The starting design was a 116-residue nanobody modelled against a cyanovirin-N domain-containing protein from Aspergillus. It sat across several of the target's strands and the adjoining loops, using all three CDRs.

Target sequence: MALHKTCEHLQIIRRIDTTDLVADARNSSGRRIPNKIRLDDHIGAKDGRLVWGGQNFTHSAGQVFLEQTEHGAIMCAEMNKDGGSANRQELNLSDKIVNFDGQLRVV

Starting nanobody: QVQLQESGGGLVQPGGSLRLSCAASGDVDSIFYMGWYRQSPGKQRELVATIDSDGDTDHVYSVKGRFTISRENAKNAWYLQMNSLKPEDTGVYYCHAISRRHPQSWGQGTQVTVSS

Structure prediction before any mutation:
Amino acid sequence: MALHKTCEHLQIIRRIDTTDLVADARNSSGRRIPNKIRLDDHIGAKDGRLVWGGQNFTHSAGQVFLEQTEHGAIMCAEMNKDGGSANRQELNLSDKIVNFDGQLRVV
Amino acid sequence: QVQLQESGGGLVQPGGSLRLSCAASGDVDSIFYMGWYRQSPGKQRELVATIDSDGDTDHVYSVKGRFTISRENAKNAWYLQMNSLKPEDTGVYYCHAISRRHPQSWGQGTQVTVSS
């Protein structure tokens, strides 16, 4: 089930060294199950770009926020590039995070 | 709603200690994260420490080894133990909660002043 279509209270939580995704994910019985994913376990930064399959993107990020759209839950971040310049990056979290019967998983 | 009330601030000499408390009421079962922020004069509010629903903590590097965030589930209370206080720790300290139904809740703040 699509992340952005089956979750309520979908939020990005910026901590000091990590960023978490939290949501209430709908299961097959209609219950809403609390979920938390540490995004830094699955997303990295390489040369100022967000990449799936890496780690610890938050260490290279300034402001991070979530933009919910009909096509997905888009994480937006100001990313620091080697050499000191910053740039805005976007990653559609719905591309890799899926609701399996009330459990959010990175696929 | 979640209501937050801070206490424990005050005037202390450099090297001293304070323990800040944050009592939560209202929809406390919805809280995902608690944090302590501080705001020094002329600066923006900055994150100092966080604790999640599993008890995992983190602290900004400038306070590591000196400040400790903790939780007492039975009282719906959170604490910031502040040791080895320095003048640069002076500011208003805010308790902050992020919940499912109320994305952000803030206390009114408690003043911490570190001065000789």
């Amino acid at each position: 089930m699509a992340l952005h279509k089956t979750c309520e209270h979908l939020q990005i939580i910026r901590r000091i060294d990590t960023t978490d995704l939290v949501a209430d994910a709908r299961n097959s019985s209609g219950r809403r199950i609390p979920n938390k994913i540490r995004l830094d376990d699955h997303i990295g930064a390489k040369d100022g770009r967000l990449v799936w399959g890496g780690q610890n993107f938050t260490h290279s990020a300034g402001q991070v926020f979530l933009e919910q759209t009909e096509h997905g839950a888009i994480m937006c971040a100001e990313m620091n590039k080697d050499g000191g310049s910053a740039n805005r990056q976007e990653l559609n979290l719905s591309d890799k995070i899926v609701n399996f019967d009330g459990q959010l998983r990175v696929v | 709603q979640v209501q937050l009330q801070e206490s424990g601030g005050g005037l202390v000499q450099p090297g001293g200690s304070l323990r800040l408390s944050c009592a939560a009421s209202g929809d406390v079962d919805s809280i995902f994260y608690m944090g302590w922020y501080r705001q020094s004069p002329g600066k923006q509010r900055e994150l100092v420490a966080t604790i999640d629903s599993d008890g995992d903590t983190d602290h900004v590097y400038s306070v590591k080894g000196r400040f400790t965030i903790s939780r007492e589930n039975a009282k719906n209370a959170w604490y910031l133990q502040m040791n080895s206080l320095k003048p640069e720790d002076t500011g208003v300290y805010y308790c902050h909660a992020i919940s499912r139904r109320h994305p952000q809740s803030w206390g009114q703040g408690t003043q911490v002043t570190v001065s000789s």

Numbering runs sequentially along each chain, not by an antibody scheme. All structures and effects on binding described here came from computation, not experiment.

In CDR1, the binder's Phe32 rested on target Val22, while Tyr33 lay against target Ile13, Arg15 and Asp20 and hydrogen-bonded to that aspartate. CDR2 presented Asp52, Asp54, Asp56 and Asp58 to a basic patch formed by target Arg15, Lys36 and Arg38. The binder's Thr50 also hydrogen-bonded to Arg15, and framework Leu47 touched target Arg15 and Ile16. In CDR3, Ile98 met target Ile13, the backbone of Ser99 bonded to target Gln11, and Arg100 lay against target His9 while forming a salt bridge with target Asp24.

The first variant, with tyrosine in place of the binder's Ile51 and lysine in place of Arg101, was predicted to bind about as strongly as the start. Before and after, position 51 only grazed target Arg15 and position 101 only grazed target His9. The binder's Arg100 added a backbone hydrogen bond to His9 and contact with target Pro34, to no evident benefit. The start remained the running best.

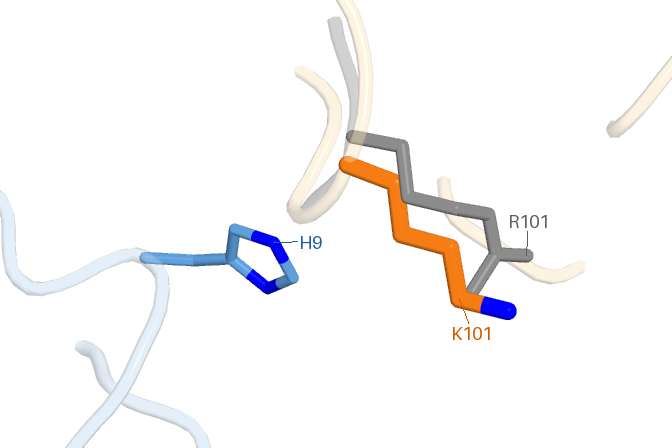
Lysine in place of Arg101 beside target His9, with the old side chain in gray, the new one in orange and the target in blue. Here and below, any dashes link polar atoms that lie close in one sampled model; the text goes by what most predictions agree on, which may be fewer bonds.

With arginine in place of His102 in CDR3, modelled binding was about the same. Neither side chain made lasting contact with the target, so the added positive charge apparently had no partner. The mutation was not kept.

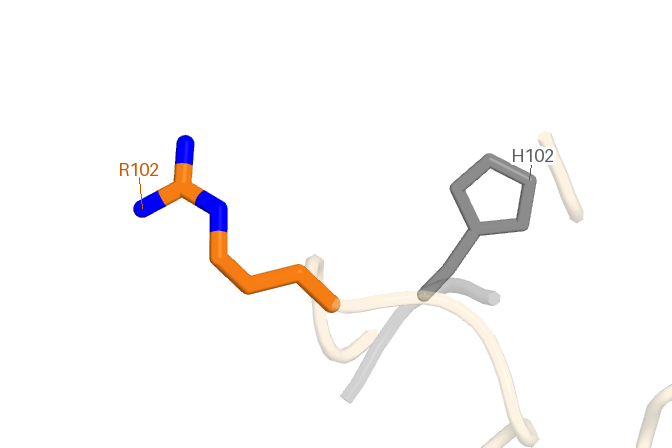
Arginine in place of His102, with no target residue near enough to be drawn.

Bearing asparagine in place of Asp58 and tyrosine in place of Pro103, the binder was predicted to bind far less strongly, and it could no longer be placed reliably on the target. Asp58 had lain against target Arg15 and Ile16, forming a salt bridge with the former and a hydrogen bond to the backbone of the latter. Pro103 had only brushed target Gln11. Losing the charge or losing proline's constraint on CDR3 could each have been responsible, and both mutations were dropped.

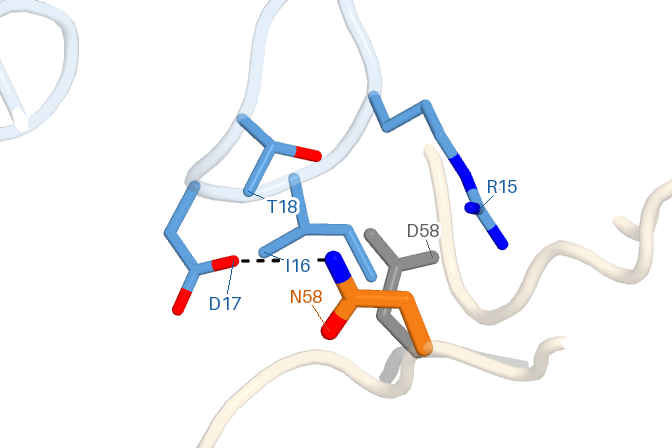
Asparagine in place of Asp58, with target Arg15, Ile16, Asp17 and Thr18.

Introducing glutamate in place of Ser99 raised predicted binding. Both residues hydrogen-bonded to target Gln11 through their own backbone, and the glutamate side chain found no new partner, so the contacts did not explain the gain. This variant became the running best.

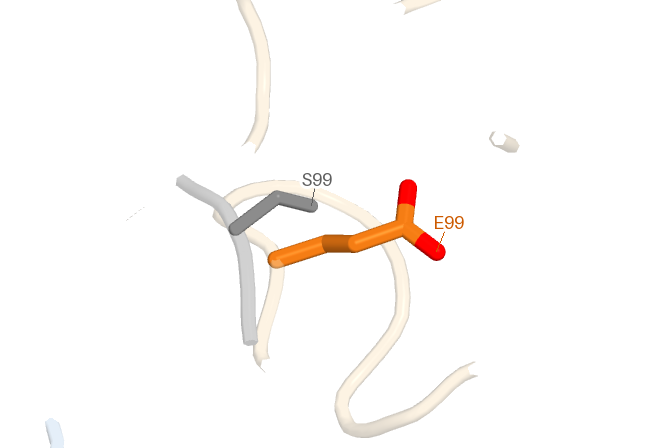
Glutamate in place of Ser99, with no target residue close enough to show.

For this binder, glutamate in place of Asp58 was roughly neutral in the prediction. The longer acid preserved the salt bridge to target Arg15 and the bond to the Ile16 backbone. It also reached target Asp17 and Thr18, hydrogen-bonding to both backbones and to the threonine side chain, while the binder's Asp52 settled against Arg15. However, it brought its negative charge close to that of Asp17, which may have offset the extra bonds. Asp58 stayed.

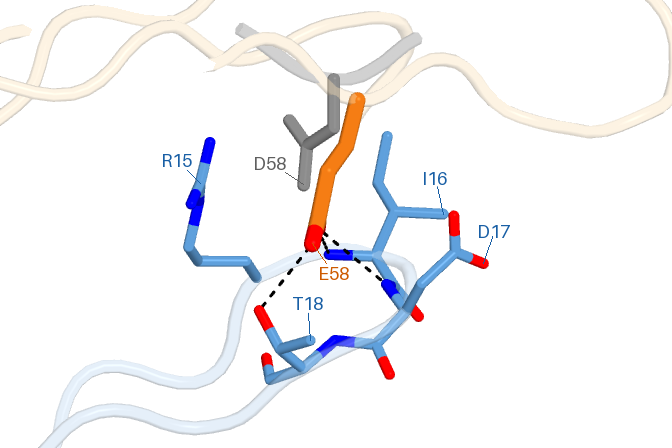
Glutamate in place of Asp58 near target Arg15, Ile16, Asp17 and Thr18.

The variant with tryptophan in place of both Asp58 and His59 was expected to bind far less strongly, and it yielded no dependable binding mode. Tryptophan could not reproduce the salt bridge from position 58 to target Arg15, and two large rings may have crowded the target loop, where His59 had only skimmed Ile16. Both variants that removed the acid at 58 had fared badly, but each carried a second mutation, so the role of the charge remained an inference. Neither tryptophan was kept.

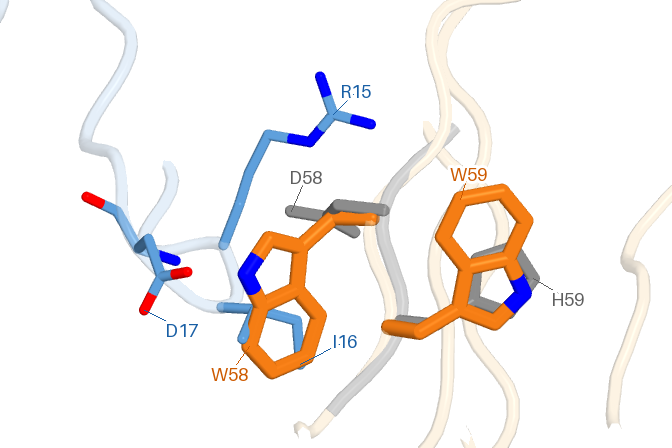
Tryptophan in place of Asp58 and His59, laid onto the earlier design's pose, with target Arg15, Ile16 and Asp17.

With phenylalanine in place of Arg100, computed binding was weaker. The arginine had rested on target His9 and paired with target Asp24, whereas the uncharged ring lay against target Pro34. The binder's Arg101 took over the salt bridge to Asp24, but Glu99 lost its backbone bond to target Gln11. Farther off, the binder's Asp58 gained a bond to the backbone of target Asp17 while nearing its like charge. A substitute salt bridge apparently did not make up for the disturbed CDR3 contacts, and Arg100 was retained.

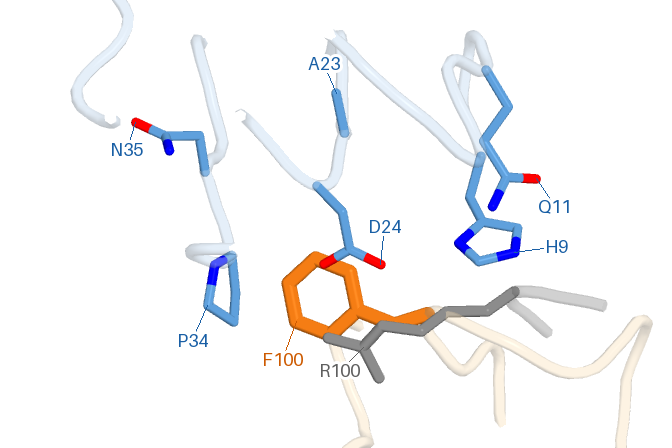
Phenylalanine in place of Arg100, with target His9, Gln11, Ala23, Asp24, Pro34 and Asn35.

Carrying tryptophan in place of Tyr33, the binder was predicted to bind far more weakly, with no trustworthy position on the target. The tyrosine had nestled among target Ile13, Arg15, Asp20 and Val22 and hydrogen-bonded to Asp20. Tryptophan is bulkier and lacks the hydroxyl, so it probably suited neither the space nor the polar partner. Tyr33 stayed.

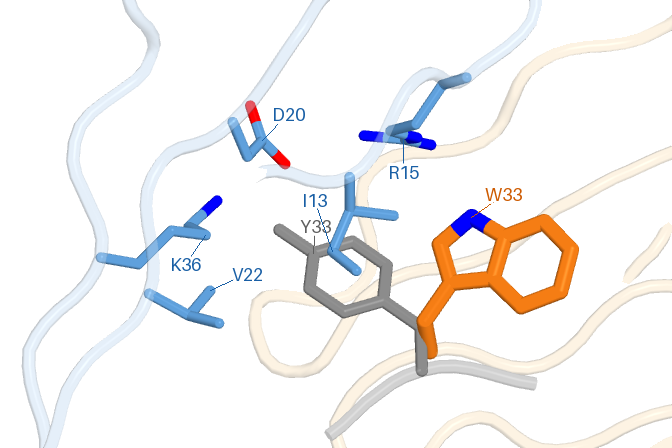
Tryptophan in place of Tyr33 among target Ile13, Arg15, Asp20, Val22 and Lys36.

Introducing asparagine in place of Asp52 sharply lowered predicted binding and left the docking uncertain. The aspartate had formed salt bridges with target Arg15 and Lys36, although it also sat near the like charge of target Asp20. Asparagine has nearly the same shape but no charge, which suggested that attraction to the basic residues outweighed any repulsion from Asp20. The mutation was discarded.

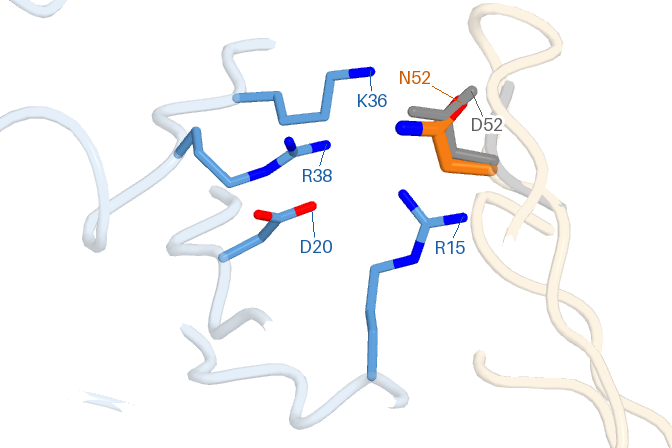
Asparagine in place of Asp52, superposed on the earlier design's pose, with target Arg15, Asp20, Lys36 and Arg38.

Serine in place of Asp56 hindered modelled binding. The backbone at this position still hydrogen-bonded to target Arg15, but the short, neutral side chain gave up the salt bridges to target Arg15 and Arg38. That loss was the likely cost, and Asp56 was kept.

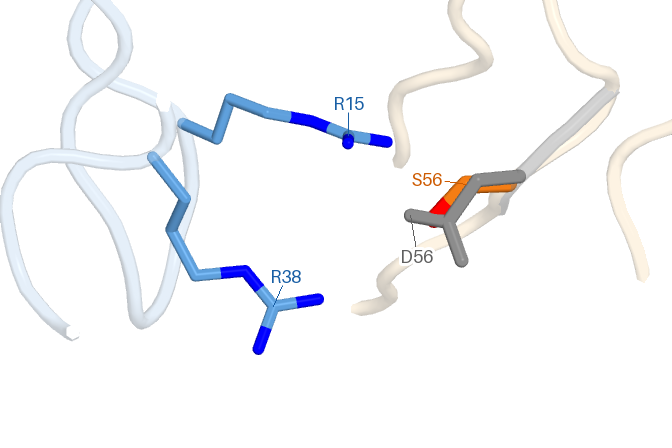
Serine in place of Asp56 beside target Arg15 and Arg38.

The variant with tyrosine in place of Asp54 was predicted to bind about as strongly as the running best. It traded a salt bridge with target Lys36 for a hydrogen bond to the backbone of target Pro34. The neighboring acids changed partners: the binder's Asp56 picked up Lys36 and released target Arg38, while Asp52 lost its salt bridge to target Arg15 and its unfavorable closeness to target Asp20. These changes seemed to balance, and the tyrosine was not carried forward.

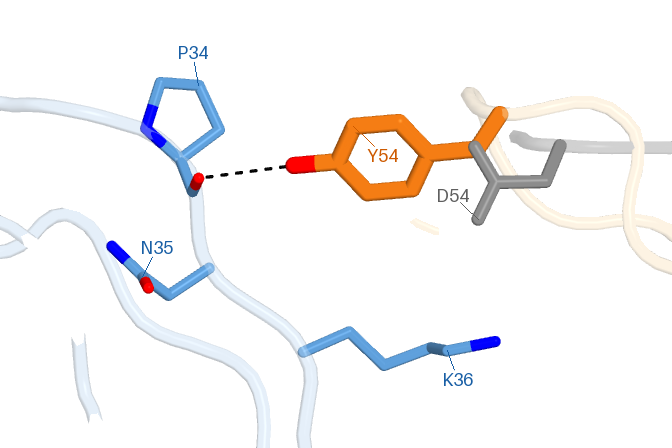
Tyrosine in place of Asp54, with target Pro34, Asn35 and Lys36.

With tryptophan in place of Phe32, predicted binding improved. In the running best, the phenylalanine had touched target His9, Gln11, Ile13 and Val22. Tryptophan kept Ile13 and Val22 and extended over Ala23 and Asp24 instead of the other two, while the binder's Tyr33 gained contact with target Lys36. The broader ring probably covered this partly hydrophobic strand surface better. This variant became the running best, carrying Trp32 and Glu99.

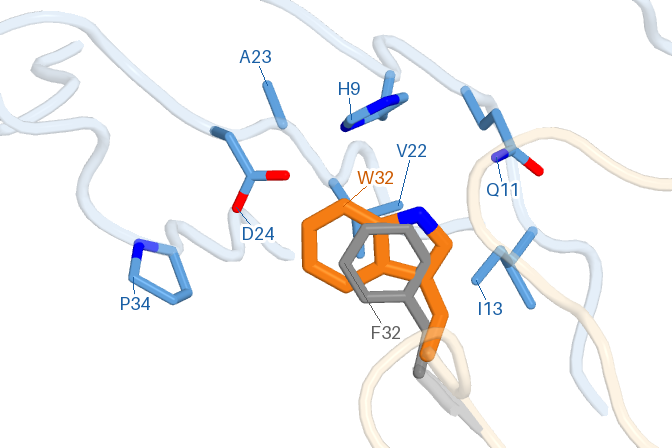
Tryptophan in place of Phe32, with target His9, Gln11, Ile13, Val22, Ala23, Asp24 and Pro34.

Bearing arginine in place of His102, now on this background, the binder had essentially unchanged computed strength. Once again neither residue engaged the target in any sustained way, and His102 remained.

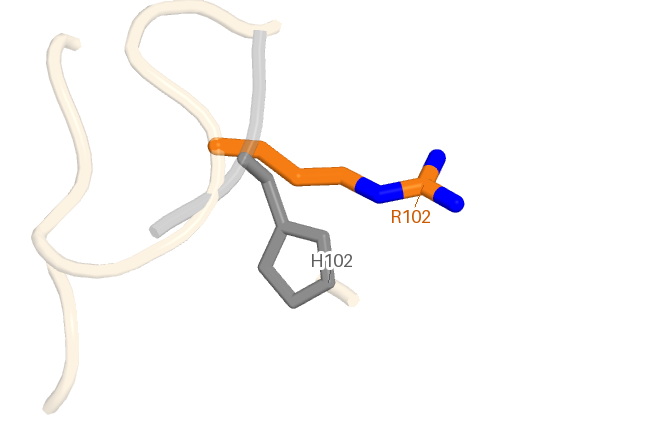
Arginine in place of His102, with no target residue within drawing distance.

Introducing tyrosine in place of Trp32 lowered predicted binding. The tyrosine stayed on target Val22 and hydrogen-bonded to Asp24, but no longer covered Ile13 or Ala23. The binder's Tyr33 also lost contact with target Val22 and Lys36, and Arg100 came off target His9. A new polar bond seemed poor compensation for the looser fit, and Trp32 stayed.

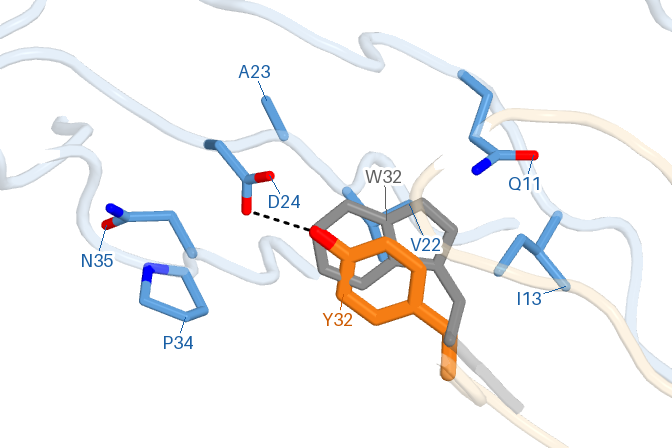
Tyrosine in place of Trp32, with target Gln11, Ile13, Val22, Ala23, Asp24, Pro34 and Asn35.

Leucine in place of Arg101 made little difference to modelled binding. It lay against target His9, which the arginine had only grazed, but this nonpolar contact at the edge of the site appeared to be worth little. It was not kept.

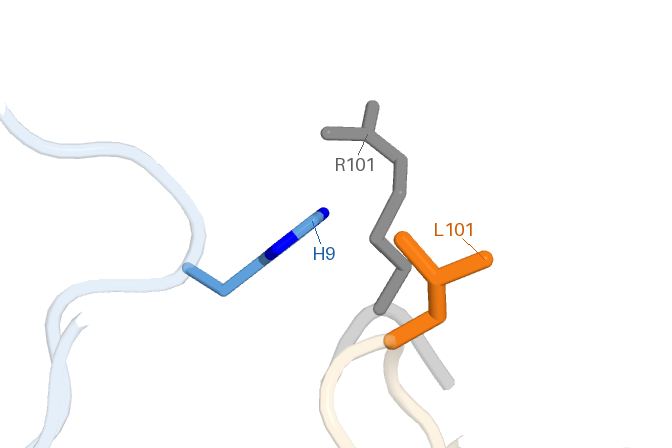
Leucine in place of Arg101 next to target His9.

The variant with threonine in place of Glu99 and glutamate in place of Arg101 was predicted to bind more strongly. Position 99 kept its backbone bond to target Gln11, and Glu101 formed a hydrogen bond to target His9, a plausible pairing of a carboxylate with a histidine donor. The binder's Trp32 also gained a hydrogen bond to Gln11, and Asp52 came to rest against target Arg15. Neither mutation was tested alone, so the gain could be credited only to the pair. Both joined Trp32 in the new running best.

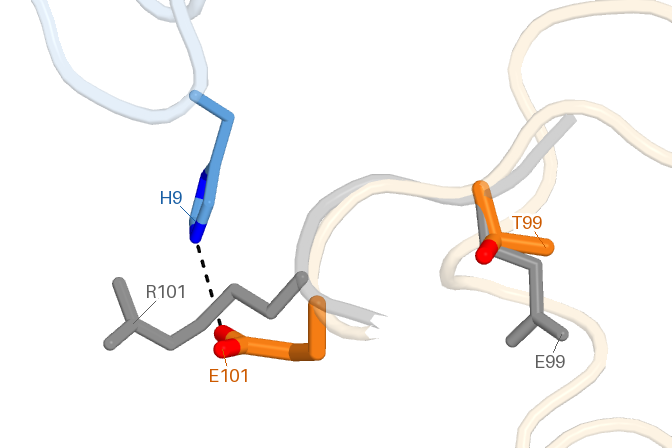
Threonine in place of Glu99 and glutamate in place of Arg101, with target His9.

With lysine in place of Trp32, expected binding was far weaker. The tryptophan had covered target Ile13, Val22, Ala23, Asp24 and Pro34 while bonding to Gln11. The slender, charged lysine only brushed Asp24 and Pro34 and formed no salt bridge, presumably leaving the hydrophobic surface exposed. The binder's Arg100 gained a backbone bond to Gln11, but Asp52 no longer rested against target Arg15. The mutation was dropped.

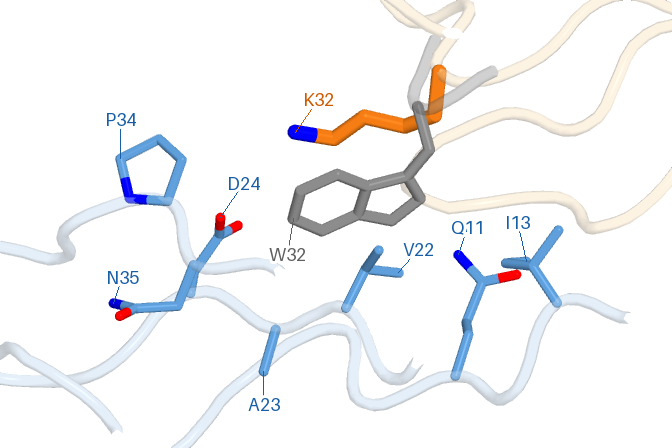
Lysine in place of Trp32, with target Gln11, Ile13, Val22, Ala23, Asp24, Pro34 and Asn35.

Bearing tyrosine in place of Trp32, this time alongside Thr99 and Glu101, the binder was predicted to bind far less strongly. As before, tyrosine touched target Val22 and bonded to Asp24, but here it also gave up the Gln11 bond and the Pro34 contact, which may explain the larger penalty. The binder's Tyr33 came off Val22 and Asp52 stopped resting against target Arg15, although Glu101 lay more closely against target His9. Trp32 was retained.

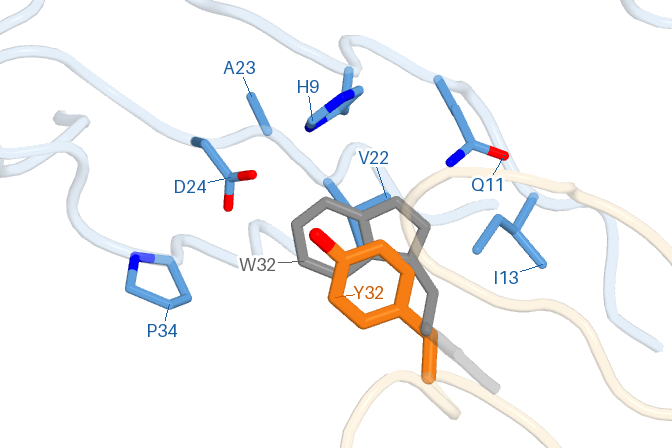
Tyrosine in place of Trp32, with target His9, Gln11, Ile13, Val22, Ala23, Asp24 and Pro34.

The best design overall had tryptophan in place of Phe32, threonine in place of Ser99 and glutamate in place of Arg101. It was predicted to bind far better than the start, and its interface was modelled with confidence.

Final nanobody: QVQLQESGGGLVQPGGSLRLSCAASGDVDSIWYMGWYRQSPGKQRELVATIDSDGDTDHVYSVKGRFTISRENAKNAWYLQMNSLKPEDTGVYYCHAITREHPQSWGQGTQVTVSS

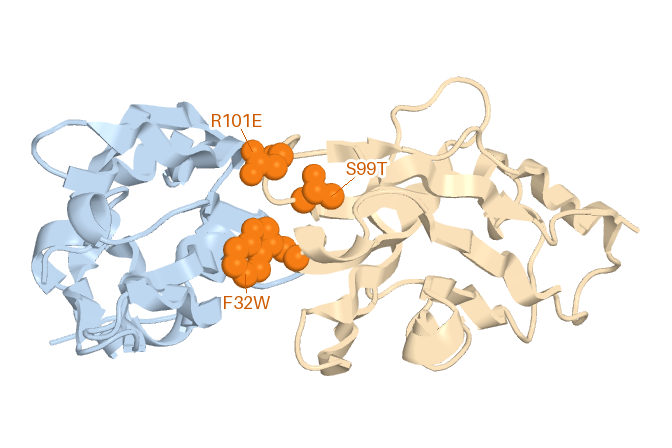
The whole final complex, with the target in pale blue, the binder in pale orange and the side chains that differ from the start as orange spheres.

The predictions favored a binder that covered the target's strand surface with aromatic rings and met its basic patch with acids. Binder position 32 did best with tryptophan, spread over target Ile13, Val22 and Ala23, and position 33 with tyrosine, bonded to target Asp20. Facing target Arg15, Lys36 and Arg38, the models favored aspartate at 52 and 56. Either acid served at 58, while 54 tolerated tyrosine. In CDR3 they favored arginine at 100, opposite target Asp24, and the combination of Thr99 with Glu101 near target Gln11 and His9. Binder Leu47, Thr50 and Ile98 also made contact but were never varied, and arginine at 102 offered nothing. The predictions argued against smaller side chains at 32, tryptophan at 33, phenylalanine at 100, and removing the negative charge at 52, 56 or, less certainly, 58.